# A nanobody against a putative nucleotidyltransferase from Cyanophyceae

Target sequence: MIQSISSAQLASYRAHGQKREQERREYQLLRQQKGWFVARQSAQILKQEFRAKRVKLFGSMLYLKRIHRESDLDIAVEGLIDCQYFQAVTRLLDLSDLSVDLVQVEHINTKLLTIINQEGVDL

Starting nanobody, numbered sequentially like the target: QVKLQQSGGGLVQPGGSLRLSCAASESIFNFFFFGWYRQAPGNQRELVATIDPFGFPLYADSVKGRFTISRDNAKNTVYLQMNNLEPGDTAVYYCNLTIFITPDTPIQYWGQGTQVTVSS

Computed backbone of the complex, before any changes:
């Protein structure tokens, strides 16, 4: 015998689903805001401690709907001396638990550079 | 403790405009975002717009080109200019302030909410 679901039970299922979706969207926003916070700190460090000329944020942190638990912080830097690269990455990784992808614009192909210049946000 | 005082809102015809204001009770020295959210009856609260301390705004797709978020640092106030309003914009609008002390410790403050009604 199949039991029918009451209107009250159906309303409860919908409310629970709406609450979970709200929590997911709020998580995405807070993670993006965390990413922006760390990106601005990273740019300050790269410019002040490593004498970088320009720093841009690019990649998934620019697009709220693409944010998930493992989204990287994608940072493009101009004017970071090659021998300082690992020191810079280590310094940035100390800021948070975010994975950081630090890209020196002097060492990437023209297609990627064009994307960063067109879509990236100056920090 | 920071308090957020909202003002503005009200009843408007489709195609009309409103401006919402939200003032923080004190200056904010940490890295922060002001934001506007809205919630219609029976729906989830949704993001409308945010603005960071350097003035960089982000908008929900549904409001791009119609809404503008801005801030006045001297007054610790965030604004939402809403143009070309549609009945689907009817909601209670909430101001949010999110402060980062460290990357892992955001603190959020919410305004009391203000009703916006777009009557057909």
């Amino acid at each position: 015998m199949i039991q029918s679901i009451s209107s009250a039970q159906l309303a409860s299922y919908r409310a629970h689903g709406q609450k979970r979706e709200q929590e997911r969207r709020e998580y995405q926003l807070l993670r993006q805001q965390k990413g922006w916070f760390v990106a601005r700190q990273s740019a300050q460090i790269l410019k002040q401690e490593f004498r970088a000329k320009r720093v841009k944020l690019f990649g998934s942190m620019l697009y709220l709907k693409r944010i998930h638990r493992e989204s990287d912080l994608d940072i493009a830097v101009e004017g970071l001396i090659d021998c300082q690269y690992f020191q810079a990455v280590t310094r940035l990784l100390d800021l948070s638990d975010l994975s950081v992808d630090l890209v020196q614009v002097e060492h990437i192909n023209t297609k990627l550079l064009t994307i960063i210049n067109q879509e990236g946000v100056d920090l | 403790q920071v308090k957020l005082q909202q003002s503005g809102g009200g009843l408007v015809q489709p195609g009309g405009s409103l401006r919402l204001s939200c003032a923080a009770s004190e200056s904010i020295f940490n890295f922060f975002f002001f934001g506007w959210y809205r919630q219609a009856p029976g729906n989830q609260r949704e993001l409308v717009a945010t603005i960071d301390p350097f003035g960089f705004p982000l908008y929900a797709d549904s409001v791009k080109g119609r809404f503008t978020i801005s801030r006045d640092n001297a007054k610790n106030t965030v604004y939402l200019q809403m143009n070309n309003l549609e009945p689907g914009d009817t909601a209670v609008y909430y101001c949010n302030l999110t402060i980062f002390i460290t990357p892992d410790t955001p603190i959020q403050y919410w305004g009391q909410g203000t009703q916006v009604t777009v009557s057909s």

All structures and binding outcomes here come from computation, and none from experiment.

1. The first candidate, F56Y with P103A, ranks level with the starting design, which remains the template. In CDR2, Y56 keeps the phenylalanine's contacts with target W36 and V121. In CDR3, A103 still meets target K34 and F37 but loses V38 and S96, suggesting that the proline's extra reach is dispensable here.

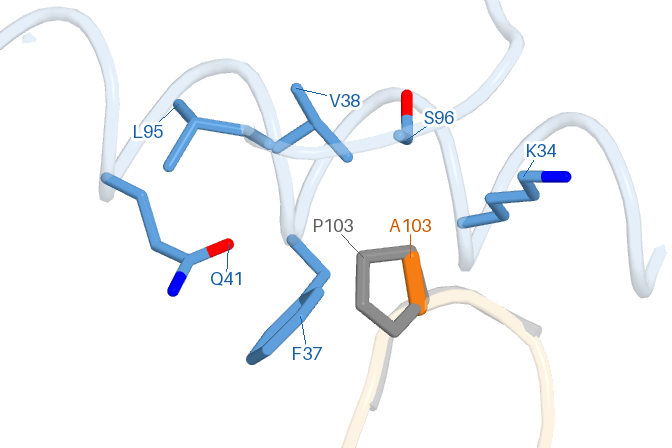
P103A near target K34, F37, V38 and S96, with the old side chain gray, the new one orange and the target blue. Only one of the repeated predictions is pictured each time, with dashes for its possible hydrogen bonds; the text follows the consensus of the predictions, so the two can differ.

2. F54D, I101F and P103Y together score far below the template. Originally, F54 in CDR2 lies against target R40, I101 in CDR3 grazes target F37, and P103 sits beside K34, F37, V38 and S96. No reliable binding arrangement emerges for the candidate, so contacts cannot single out a cause.

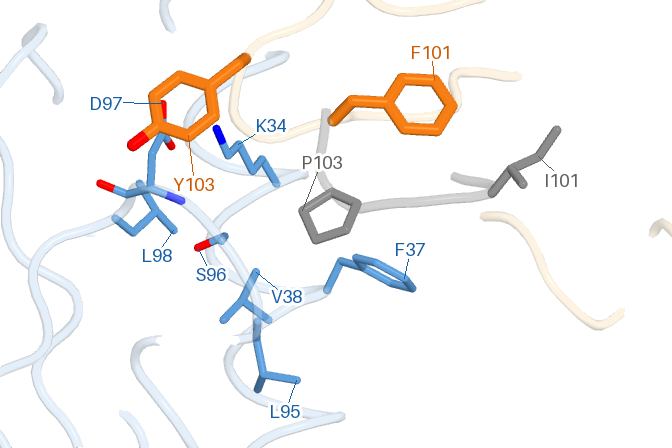
P103Y and I101F, overlaid on the earlier pose, near target K34, F37 and V38.

3. With F54W and F56Y, predicted affinity is much lower, and the nanobody cannot be placed reliably. Since Y56 is tolerated in candidate 1, suspicion falls on the bulky tryptophan replacing F54 beside target R40, although that change is not tested alone.

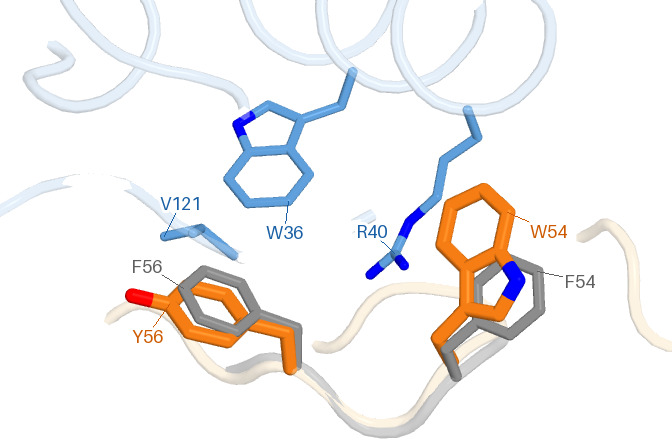
F56Y and F54W, overlaid on the earlier pose, near target W36, R40 and V121.

4. The CDR1 pair F31S and F33H is strongly disfavored by the calculation. In the template, F31 covers target W36, F37 and R40, while F33 rests on target Q33, all on one helix. More polar replacements plausibly weaken this nonpolar cover, but the modelled pose is too uncertain to show it.

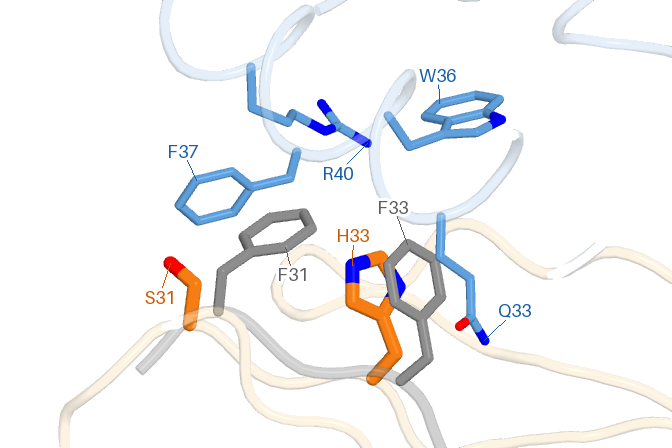
F31S and F33H with target Q33, W36, F37 and R40.

5. F54K with F100I ranks far lower, without a dependable pose. Lysine puts a positive charge where F54 meets positively charged target R40. Isoleucine removes the CDR3 ring that spans target Q33, K34 and F37. Either could contribute.

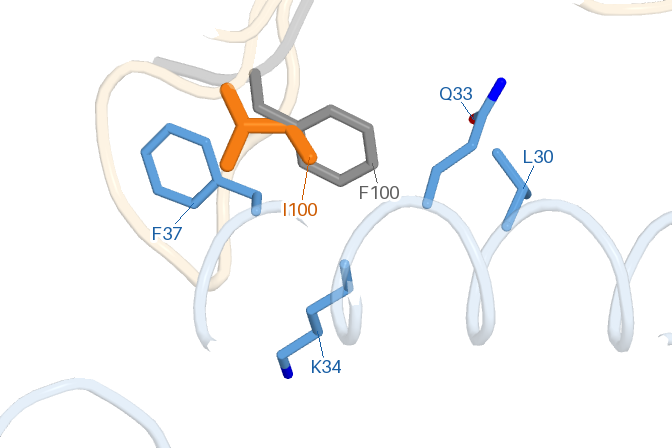
F100I with target L30, Q33, K34 and F37.

6. F100Y and Q108F, both in CDR3, score below the template. Y100 adds a hydrogen bond to target Q33 but loses K34, and F108 settles against target L30, which the glutamine only brushes. The salt bridge from framework R45 to target E26 disappears. The new contacts apparently do not repay the losses.

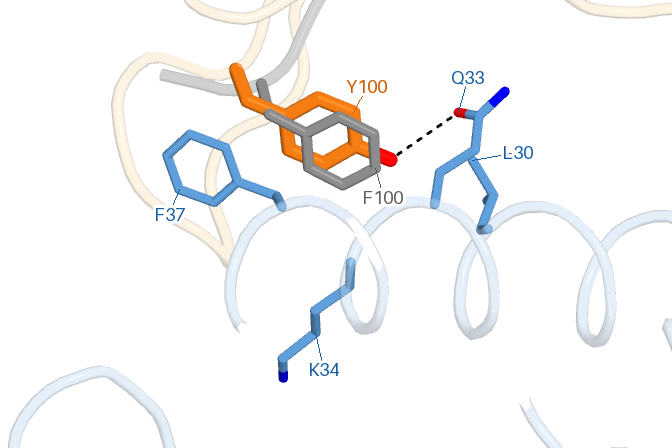
F100Y with target L30, Q33, K34 and F37.

7. D52N with P106Y raises predicted affinity greatly and becomes the template. In CDR2, position 52 gives up its salt bridge to target R40 and only skims W36. In CDR3, Y106 reaches target L30, where proline has no lasting contact. Binder F54 gains target W36 and L123, while several framework contacts lapse. Broader hydrophobic contact may explain the gain, but neither change is isolated.

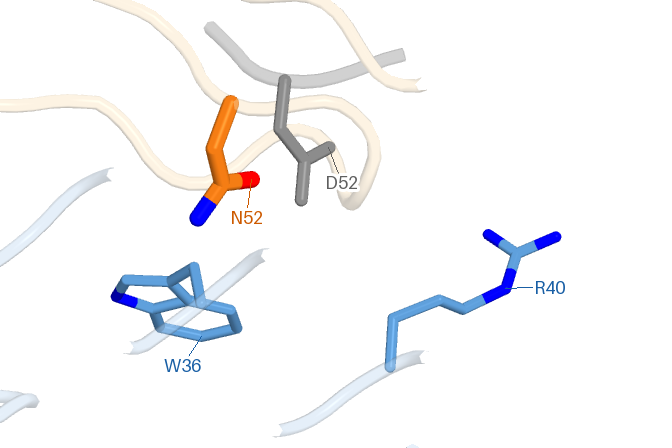
D52N with target W36 and R40.

8. The candidate carrying F56N, L58K and I101V ranks far lower. N56 largely lets go of target W36 and V121. K58, in CDR2, trades leucine's contacts with target Q32 and L64 for a hydrogen bond to the L62 backbone, and the nanobody shifts. V101 stays marginal to target F37. Lost nonpolar contact is a possible cause, as is a positive charge near target K65.

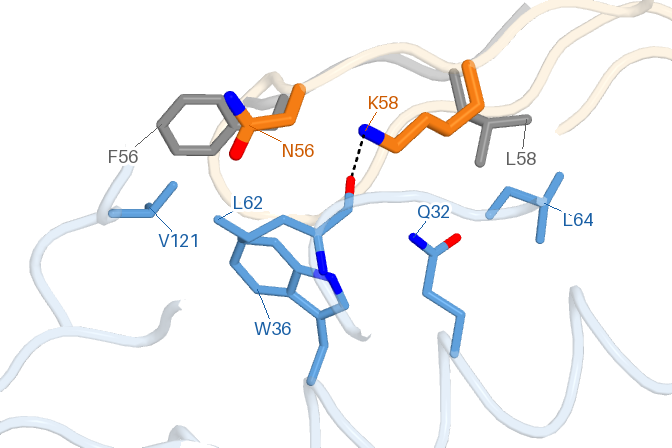
L58K and F56N with target Q32, W36, L62, L64 and V121.

9. F54A with L58D scores above the template and replaces it. D58 keeps contact with target L64 and forms salt bridges to R25 and K65, the latter previously paired with binder D61. A54 leaves target R40 and L123 and fits against W36 and V121. Binder P53 also reaches target W36, while F31 withdraws from it. Complementary charge and a compact CDR2 offer a reasonable joint explanation.

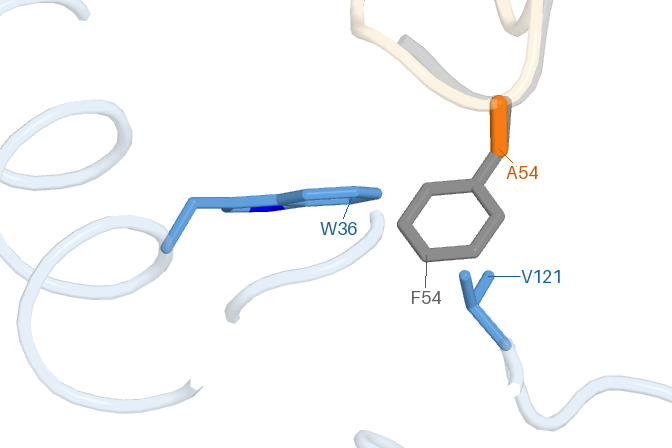
F54A beside target W36 and V121, with the old binder overlaid on the new pose.

10. The calculation disfavors F33Y, T50N and F100W. Y33 hydrogen-bonds to the backbone of target Q33 but loses L29 and Q32. W100 keeps the phenylalanine's contacts and also bonds to target Q33, while N50 in CDR2 stays on target L29. Binder D58 loses its bridge to target K65. The enlarged rings may disturb the fit more than their hydrogen bonds help.

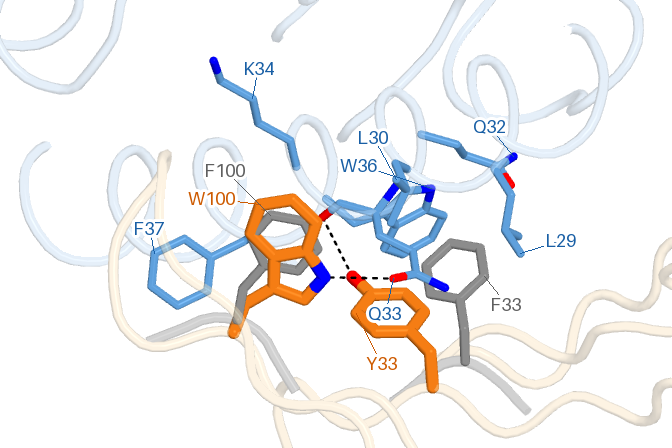
F100W and F33Y with target L29, L30, Q32, Q33, K34 and F37.

11. Predicted affinity falls sharply with the CDR3 changes T98Q, F100I and T102Y. Q98 still meets target Q33, and Y102 remains peripheral to F37. I100 retains target Q33 and F37 but loses L30 and K34, and binder F33 and L47 both leave target L29. A branched side chain seems a poor substitute for the flat ring at 100.

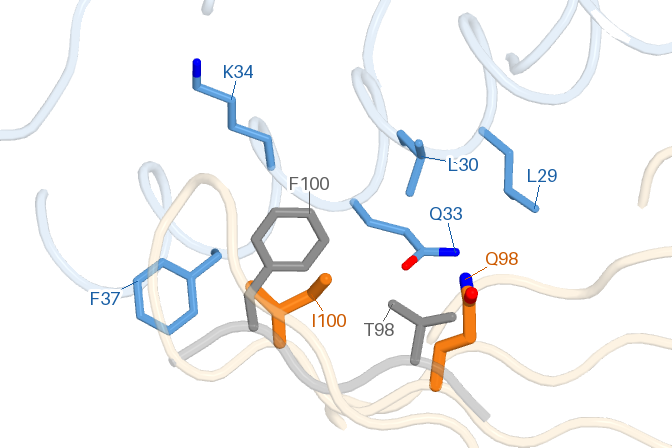
F100I and T98Q with target L29, L30, Q33, K34 and F37.

12. N52D, T102S and Y106P leave the ranking essentially unchanged, and the template stands. D52 lies against target W36 as the asparagine does, P106 keeps target L30, and S102 hardly engages F37. Both changes from candidate 7 are reversed here without evident cost, so their value may depend on the surrounding sequence and pose.

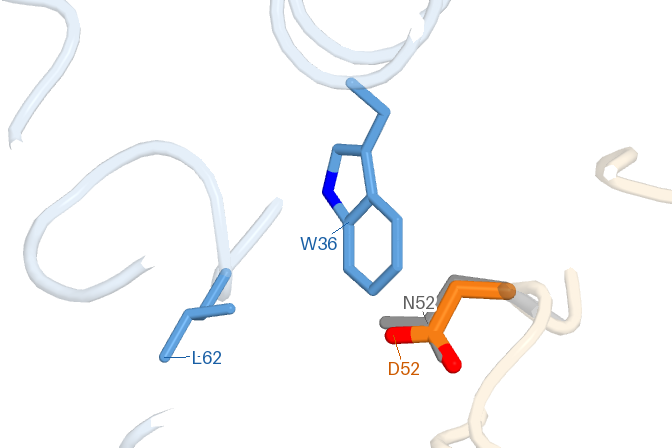
N52D with target W36 and L62.

13. F31A, Y59P and P103L rank lower. Position 31 only grazes target R40 before and after, and P59 in CDR2 preserves a backbone hydrogen bond to target K65. L103 exchanges target V38 for K34, while binder D104 loses its salt bridge to that lysine. Binder F33 and A54 also lose target L29 and W36, respectively, so the cost may be spread across the loops.

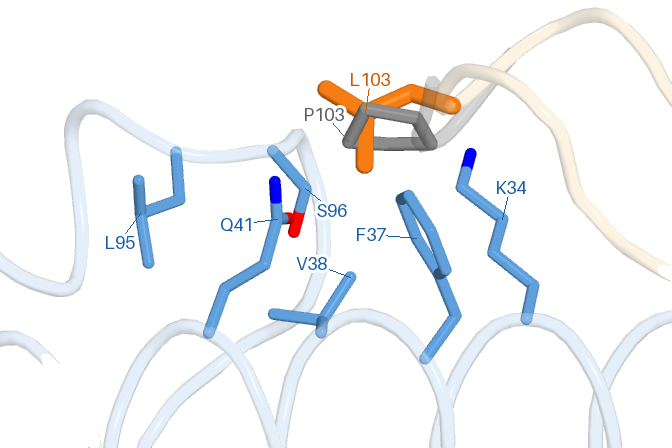
P103L with target K34, F37, V38 and S96.

14. Combining F33L, F100I and I101V scores far below the template. L33 gains a backbone hydrogen bond to target Q33 but loses L29 and W36. I100 loses target L30, and V101 remains at the fringe of F37. Both aliphatic replacements for phenylalanine cover less of the helix, which probably matters.

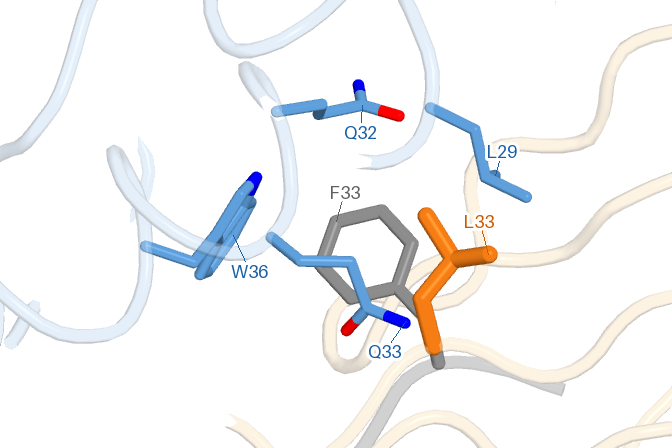
F33L with target L29, Q32, Q33 and W36.

15. F32N, F56I and I101T are favored by the calculation and carried into the template. I56 meets target Y63, whereas F56 lies against V121. Position 32 in CDR1 has no persistent target contact either way, and T101 only skims F37. Binder F31 gains target W36 and L123, and N52 bonds to the target L62 backbone. The loops appear better seated, though no single change can take the credit.

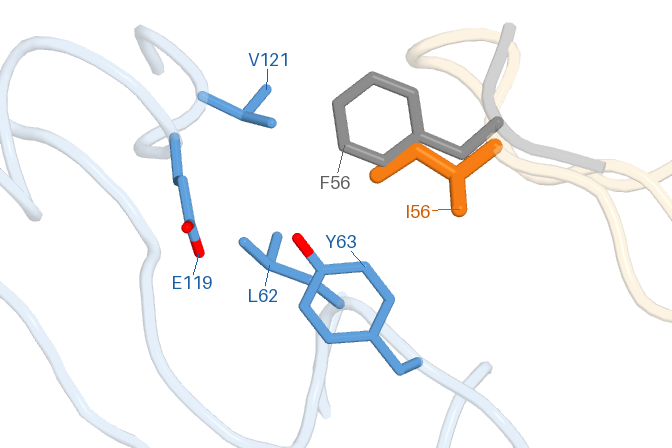
F56I with target L62, Y63 and V121.

16. With F33I and N52W, the candidate ranks far lower. I33 keeps target Q33 but loses L29, Q32 and W36. W52 still touches target W36 but forfeits the hydrogen bond to L62. Framework L47 also loosens from target Q22 and R25. Reduced coverage at 33 and excess bulk at 52 are both plausible causes.

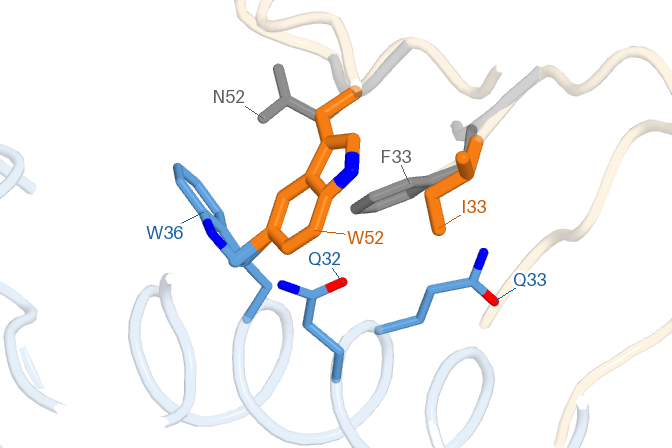
N52W and F33I near target Q32, Q33 and W36, with the old binder overlaid on the new pose.

17. Y59K with D104P lowers predicted affinity. K59 keeps the hydrogen bond to target K65, which uses the backbone. Proline at 104 in CDR3 removes the salt bridge to target K34, and binder F100 and N52 lose target L30 and L62, respectively. Removing an acid and adding a base probably suits this positively charged surface poorly.

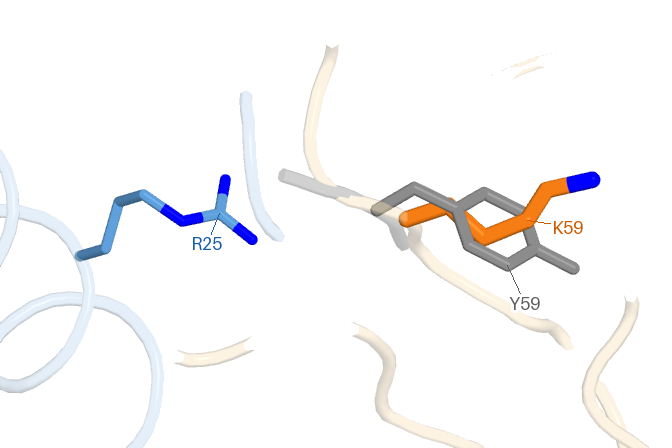
Y59K with target R25.

18. F33L, I56T and F100G score far below the template. L33 holds only target Q33, and G100, lacking a side chain, scarcely reaches Q33 and F37. T56 keeps target Y63, but binder F31 loses W36 and L123. Stripping both rings from the helix is the likeliest explanation.

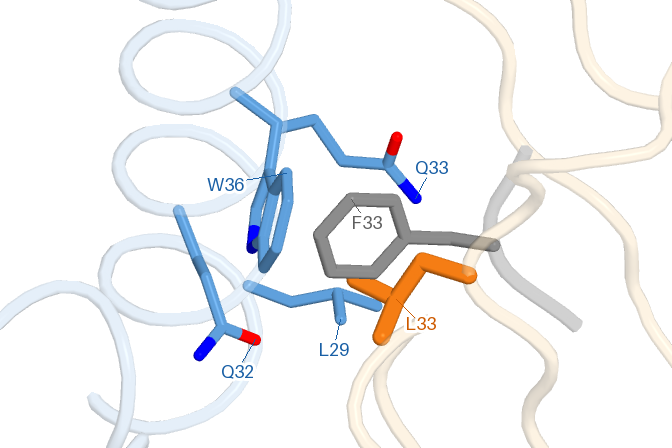
F33L with target L29, Q32, Q33 and W36.

Candidate 15 is the best overall, ranking far above the start with a confidently predicted interface. It carries F32N, D52N, F54A, F56I, L58D, I101T and P106Y.

Final sequence: QVKLQQSGGGLVQPGGSLRLSCAASESIFNFNFFGWYRQAPGNQRELVATINPAGIPDYADSVKGRFTISRDNAKNTVYLQMNNLEPGDTAVYYCNLTIFTTPDTYIQYWGQGTQVTVSS

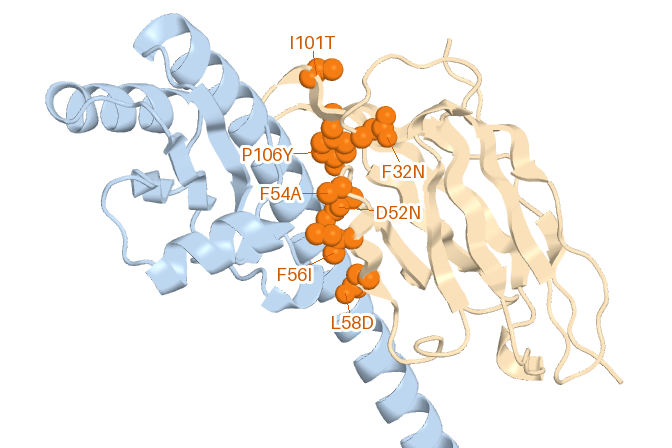
The final complex, with the target pale blue, the binder pale orange and side chains that differ from the start as orange spheres.

The predictions favor a binder that covers the target helix from L29 to R40 with phenylalanines. Binder F33 spans target L29, Q32, Q33 and W36, F100 spans L30, Q33, K34 and F37, and F31 adds cover at W36 and R40. Every candidate replacing one of these ranks lower, even when it gains a hydrogen bond, although each carries other changes too.

In CDR2, the calculation favors compact residues at 52 and 54 beside target W36, and a hydrophobic residue at 56, where isoleucine meets target Y63. It also favors acids facing the target's basic residues: binder D58 against R25 and K65, and D104 against K34. Binder 101 and 102 contribute little direct contact.

The changes to avoid, on these predictions, are aliphatic or more polar substitutes for the phenylalanines at 31, 33 and 100, tryptophan at 52, 54 or 100, and lysine at 54, 58 or 59.